# Substitutions in a nanobody directed at putative glutaredoxin.1

The target was putative glutaredoxin.1 from Actinomycetes.

Target sequence: MQGTVTMYSTTWCGYCRRLKSQMDREGIAYNEINIEQDPESAAFVEKVNNGNQTVPTVLITPHGGGEDVVMTNPSLMQVRQALAG

Starting nanobody, numbered sequentially rather than by an antibody scheme: EVQLVESGGGLVQPGGSLRLSCAASRFNLNDLNNYWVRQAPGKGLEWVSEISSRSGTTKYPDSVKGRFTISRDNAKNTLYLQMNSLRPEDTAVYYCAALNLLEETPDQRIVSLYRGQGTLVTVSS

Predicted starting complex, target first:
Amino acid sequence: MQGTVTMYSTTWCGYCRRLKSQMDREGIAYNEINIEQDPESAAFVEKVNNGNQTVPTVLITPHGGGEDVVMTNPSLMQVRQALAG
Amino acid sequence: EVQLVESGGGLVQPGGSLRLSCAASRFNLNDLNNYWVRQAPGKGLEWVSEISSRSGTTKYPDSVKGRFTISRDNAKNTLYLQMNSLRPEDTAVYYCAALNLLEETPDQRIVSLYRGQGTLVTVSS
Repeated sequence: MQGTVTMYSTTWCGYCRRLKSQMDREGIAYNEINIEQDPESAAFVEKVNNGNQTVPTVLITPHGGGEDVVMTNPSLMQVRQALAG
Repeated sequence: EVQLVESGGGLVQPGGSLRLSCAASRFNLNDLNNYWVRQAPGKGLEWVSEISSRSGTTKYPDSVKGRFTISRDNAKNTLYLQMNSLRPEDTAVYYCAALNLLEETPDQRIVSLYRGQGTLVTVSS
């Protein structure tokens, strides 16, 4: 699946920092949203995480819509697999 | 495979009303939590209503509470959003969505978000 990677994060998040470093190393482009500074994004993260504002949360949006995949605290392998479709 | 098709968007004046519809196929809306989300130009997705699987409990953020009403017709497998007292800031592409839990472990959650192509709502004089 071709799509956009969006990572929801906070500045304090160790797992977020690790995943970002891994994605940078592998050349995976992503948009980062700091949920501490974006209440709408925080609410989205809360909805997909059963009421919790858990980070990192990774959204993969296929070009043109359809079925998005949202993963909480994924490994790099899981991100790559979701992008492959 | 699964499809969600939104309709009912258009151009409306401030203070006006619109009713959006979302027809679902190849899955039952009642089995999943359903949502209306919107995306204004240059912004991220914003949740604007929720109706829970089976029980039909509804929730709204403060920005639309009292103006928007989500409903579900299980016999027609269709989700609705009644939007009243519309404001220019409600201008966005509106998507219906349903969450399907794929995997959950103690430290990880993976969901599929079924989402349609969207329907444009423009609120302008």

All structures and outcomes described here were computed predictions, not measurements.

## 1. Asp107Tyr

The first variant, carrying Asp107Tyr in CDR3, ranked better than the start and became the running best. Aspartate and tyrosine alike only grazed target Thr72 and Asn73. The substitution exchanged a negative charge for an aromatic ring at the rim of the interface, but the contacts did not explain the gain.

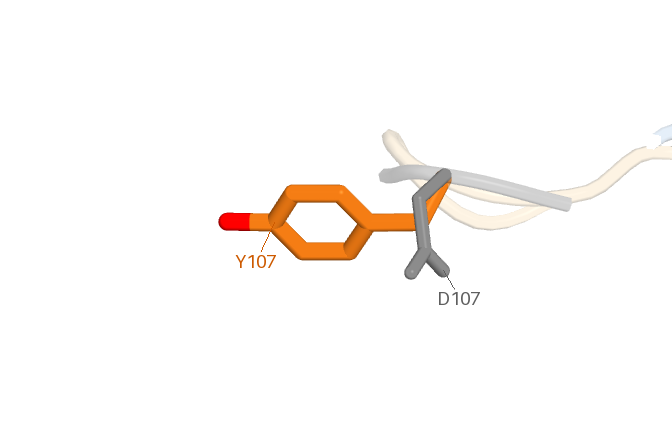
Asp107Tyr is shown with the old side chain in gray and the new in orange; target residues, blue in close-ups, are too distant to appear here. Each close-up shows one of several predicted models, with close polar atoms joined by dashes; the text follows the consensus of the predictions, so the two can differ.

## 2. Glu104Tyr

With Glu104Tyr, also in CDR3, predicted binding was far weaker, and Glu104 stayed. The glutamate had made only marginal contact with target Asn50, too little to account for the loss. The variant could not be placed reliably on the target, so the cause remained unclear.

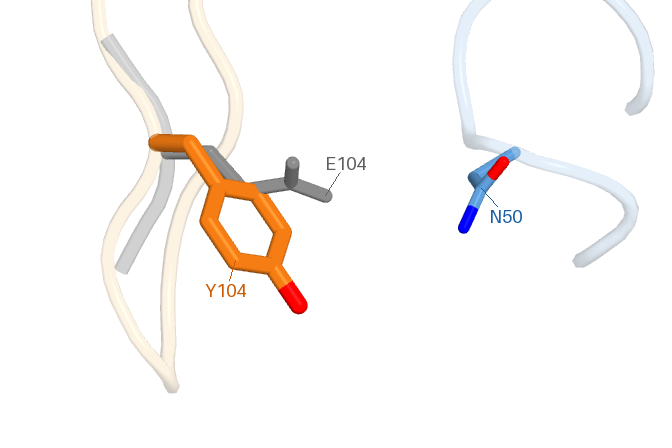
Glu104Tyr is shown with target Asn50.

## 3. Ile110Leu

The CDR3 substitution Ile110Leu ranked worse than the running best and was set aside. Isoleucine had packed against Met71 in a target strand, whereas the leucine variant had no dependable binding arrangement. Since these nonpolar side chains differ only in where they branch, shape probably mattered here as well as hydrophobicity.

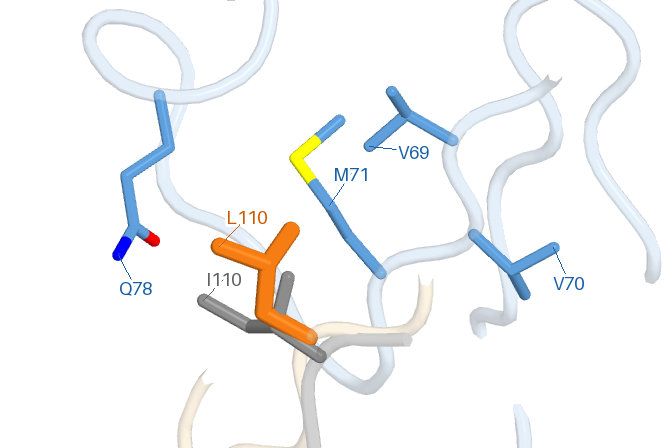
Ile110Leu is shown with target Val69, Val70, Met71 and Gln78.

## 4. Leu113Met

Leu113Met, late in CDR3, was predicted to boost binding and joined Tyr107 in the running best. Leucine had rested against Phe44 in a target helix and formed a backbone hydrogen bond with target Asp68. Methionine preserved both contacts and also packed against Asp68, although binder Val111 lost its packing on target Val70. The longer, unbranched side chain may have adapted better to the surface between helix and strand.

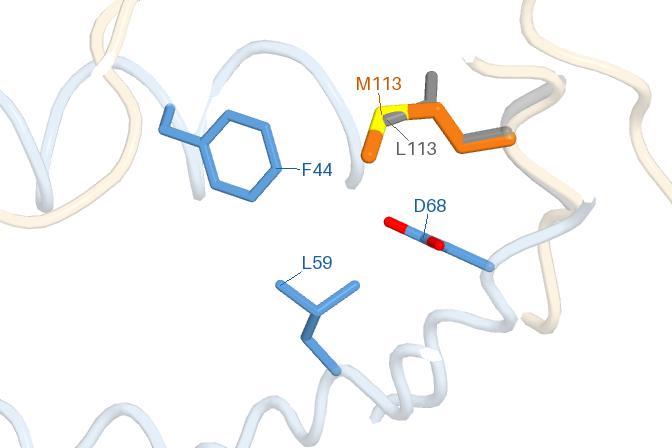
Leu113Met is shown with target Phe44, Leu59 and Asp68.

## 5. Val111Asn

The variant with Val111Asn in CDR3 ranked far worse and was dropped. Valine had been hydrogen-bonded, backbone to backbone, to target Val70; with asparagine, the nanobody's placement was uncertain. Valine favors the extended conformation needed to pair with a strand, and asparagine may have supported that geometry poorly.

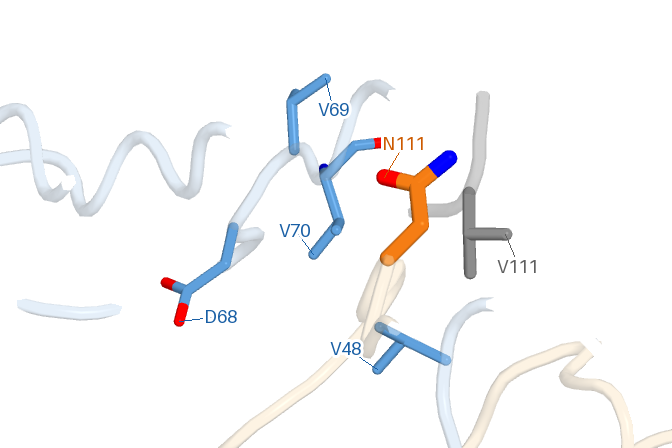
Val111Asn, superimposed on the earlier design's pose, is shown with target Val48, Asp68, Val69 and Val70.

## 6. Val111Arg

Val111Arg, at the same position, was predicted to diminish binding greatly, so valine remained. Again no trustworthy arrangement emerged, leaving the fate of the bond to target Val70 unknown. The losses with both a neutral amide and a long cation suggested that this position suited a compact, nonpolar, β-branched residue.

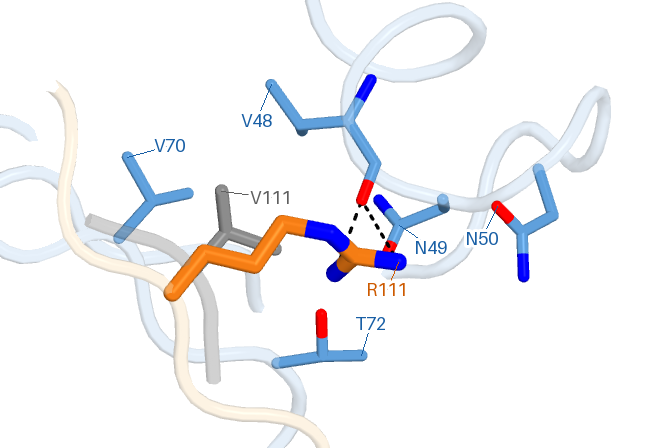
Val111Arg is shown with target Val48, Asn49, Asn50, Val70 and Thr72.

## 7. Ser112Arg

Predicted binding was stronger with Ser112Arg in CDR3, which was carried forward alongside Tyr107 and Met113. Serine had packed against target Glu67 and hydrogen-bonded to it. Arginine kept the packing and replaced the hydrogen bond with a salt bridge. Its positive charge probably complemented this acidic stretch of target strand, where Asp68 follows Glu67.

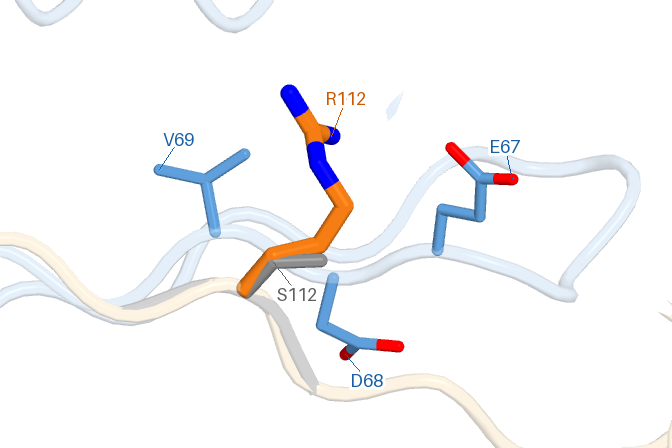
Ser112Arg is shown with target Glu67, Asp68 and Val69.

## 8. Arg112Thr

The Arg112Thr variant was predicted to bind more weakly than the running best, which retained arginine. Threonine gave up both the salt bridge and the packing with target Glu67, and merely brushed that residue and its neighbors Asp68 and Val69. Both small hydroxyl side chains had thus ranked below arginine, consistent with a preference for reach and positive charge.

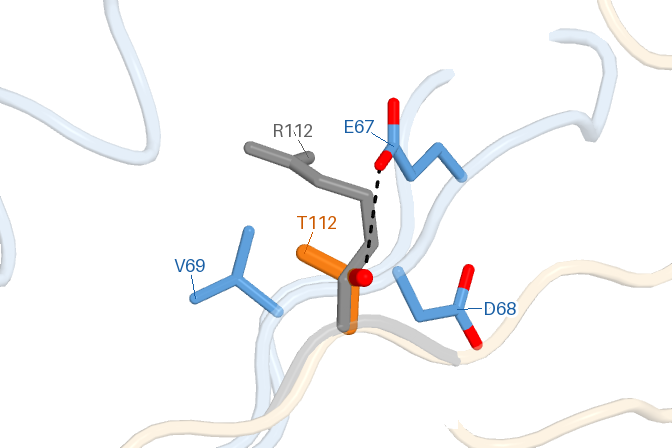
Arg112Thr is shown with target Glu67, Asp68 and Val69.

## 9. Tyr35Phe

In CDR1, Tyr35Phe ranked worse and was not kept. Tyrosine had scarcely contacted target Lys47, while phenylalanine packed against it, so the contacts did not explain the decline. The hydroxyl may have suited the polar surroundings of the lysine, but in any case added packing did not guarantee a better rank.

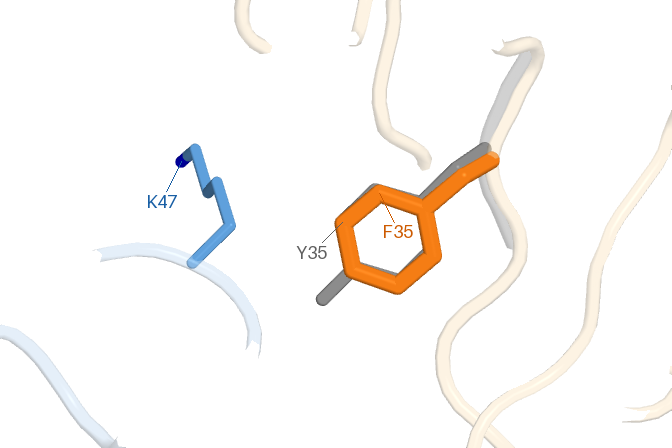
Tyr35Phe is shown with target Lys47.

## 10. Arg109Gln

Arg109Gln in CDR3 made predicted binding much weaker, and the running best stood. Arginine had hydrogen-bonded to the backbone of target Val48, at the end of a helix, and lain against Asn49 and Asn50 in the following loop. Glutamine retained the Asn49 packing and the hydrogen bonds from its own backbone to target Thr72, but lost the Val48 and Asn50 contacts. It was probably too short to stand in for arginine, whose guanidinium group is well suited to the exposed carbonyls at a helix end.

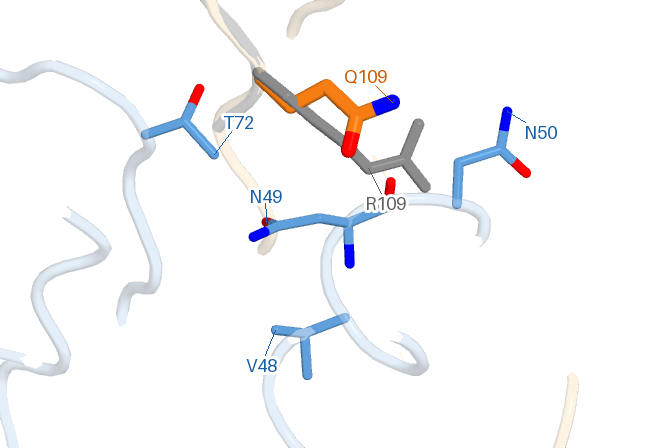
Arg109Gln is shown with target Val48, Asn49, Asn50 and Thr72.

## 11. Met113Leu

Met113Leu, which restored the starting residue with binder Arg112 now beside it, ranked far worse, so methionine stayed. Leucine maintained the backbone hydrogen bond with target Asp68 but packed against neither that residue nor target Phe44. Binder Val111 regained its packing on target Val70, evidently without compensating. Methionine had now been favored in both directions of the exchange, plausibly for its broader packing.

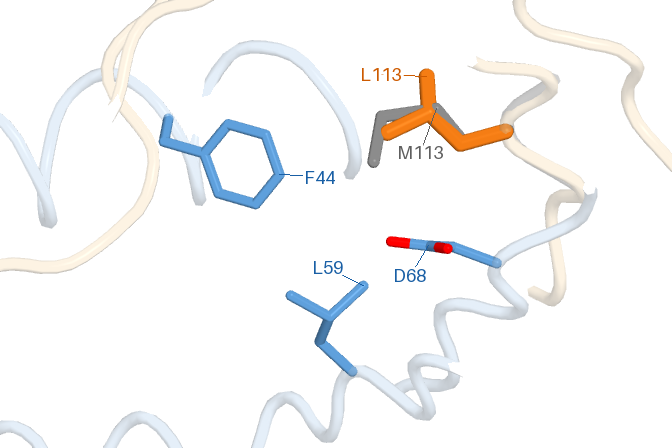
Met113Leu is shown with target Phe44, Leu59 and Asp68.

## 12. Arg109Leu

Arg109Leu was predicted to diminish binding and was not adopted. Like glutamine, leucine held on to target Asn49 and Thr72 while losing the Val48 hydrogen bond and the Asn50 packing. Binder Gln108 also lost its hydrogen bond to the backbone of target Asn73. Leucine could apparently mimic part of arginine's hydrocarbon stem, but not its polar tip.

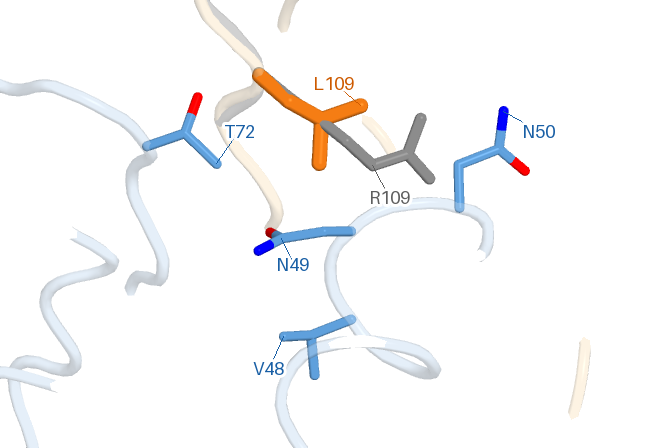
Arg109Leu is shown with target Val48, Asn49, Asn50 and Thr72.

## 13. Gln108Leu

With Gln108Leu in CDR3, the nanobody was predicted to bind far more weakly, and glutamine was retained. Its amide had hydrogen-bonded to target Gln78 and to the backbone of target Thr72 and Asn73. Leucine only packed against Gln78, and a hydrogen bond from the backbone of binder Arg109 to target Thr72 disappeared too. Similar bulk seemed a poor replacement for a group able to both donate and accept hydrogen bonds.

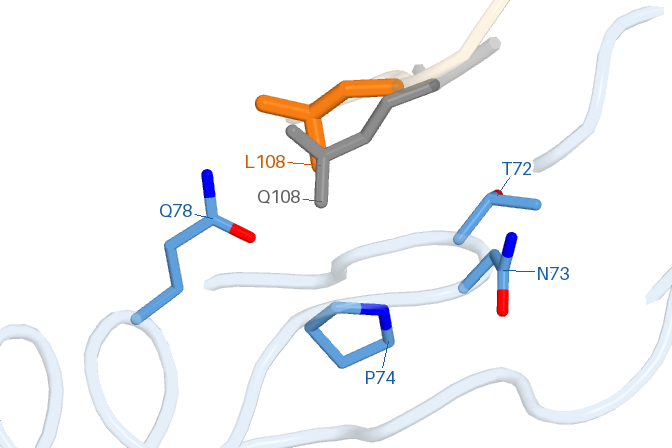
Gln108Leu is shown with target Thr72, Asn73, Pro74 and Gln78.

## 14. Glu50Gln

The CDR2 substitution Glu50Gln ranked far worse and was discarded. The salt bridge to target Lys47 became a hydrogen bond, and elsewhere binder Arg115 lost its hydrogen bond to target Thr61. Because glutamine nearly matches glutamate in shape, the missing charge was the likely cause. Binder Lys59 lay close to the same target lysine, and the glutamate may also have eased their repulsion.

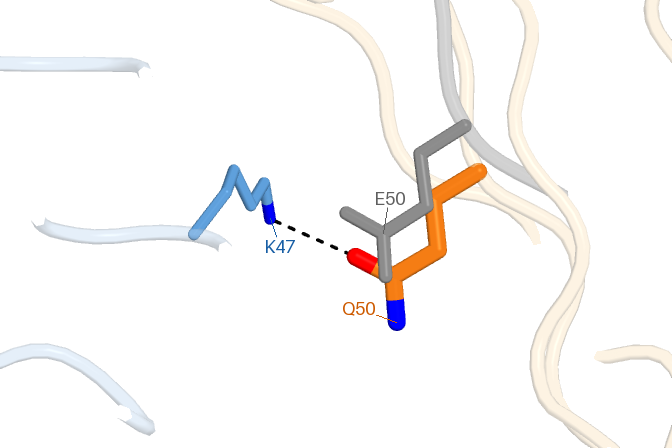
Glu50Gln is shown with target Lys47.

## 15. Arg109Ser

Predicted binding was far weaker with Arg109Ser, leaving the running best unchanged. Serine hydrogen-bonded to target Asn49, and its backbone still engaged target Thr72. However, arginine's bond to target Val48 and its packing on target Asn49 and Asn50 were gone, as was the packing of binder Leu99 on Val48. A small polar residue apparently could not span this site.

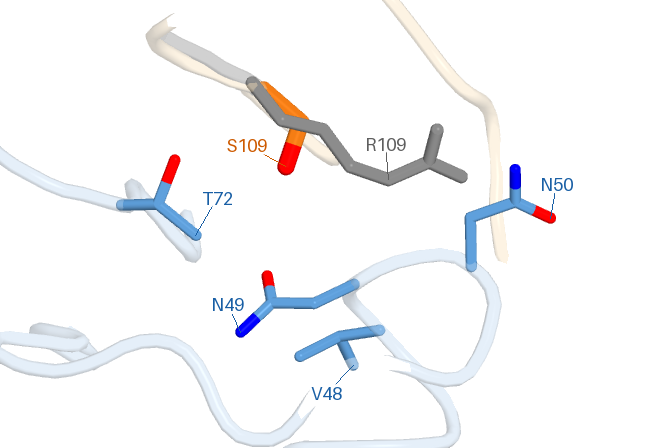
Arg109Ser is shown with target Val48, Asn49, Asn50 and Thr72.

## 16. Glu104Arg

Glu104Arg, a charge reversal in CDR3, ranked far worse and was not carried forward. Glutamate had only skimmed target Asn50, and arginine formed no persistent contact with the target, so the contacts left the loss unexplained. Together with the tyrosine variant, this hinted at an indirect role for Glu104, perhaps in shaping the loop.

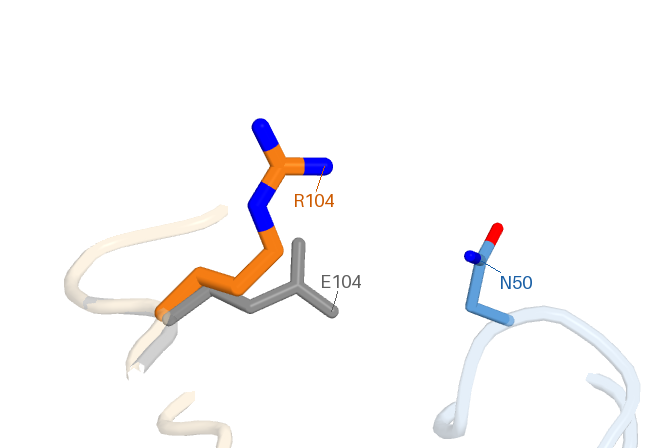
Glu104Arg is shown with target Asn50.

## The final design and the target's preferences

The best design overall combined Asp107Tyr, Ser112Arg and Leu113Met. It ranked far better than the start, and its interface was predicted with moderate confidence.

Final sequence: EVQLVESGGGLVQPGGSLRLSCAASRFNLNDLNNYWVRQAPGKGLEWVSEISSRSGTTKYPDSVKGRFTISRDNAKNTLYLQMNSLRPEDTAVYYCAALNLLEETPYQRIVRMYRGQGTLVTVSS

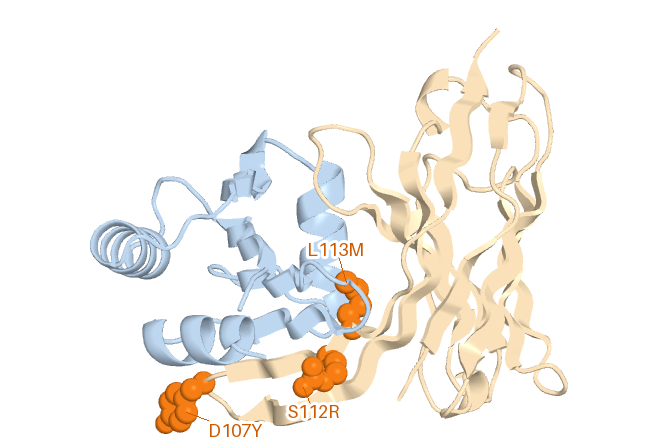
The whole final complex is shown with the target in pale blue, the binder in pale orange and the side chains that differ from the start as orange spheres.

The predictions favored a binder that ran along the target's strand, with Arg109, Val111, Met113 and Arg115 pairing backbone to backbone with target Thr72, Val70, Asp68 and Gly66, respectively. Within this segment they preferred β-branched nonpolar residues at binder positions 110 and 111, and a flexible methionine at 113 against target Phe44. At its beginning they favored a hydrogen-bonding amide at 108 and an arginine at 109 that reached the backbone of target Val48.

Complementary charges completed the modelled interface: binder Glu50 faced target Lys47, binder Arg112 faced target Glu67, and binder Arg115, which was never varied, faced target Asp68. Binder Tyr35, Glu104 and Tyr107 were also preferred, though their contacts did not reveal why. The predictions argued against neutralizing the tested salt bridges, shortening Arg109, putting a nonpolar residue at 108 or a polar one at 111, and assuming that a residue with little target contact was free to change.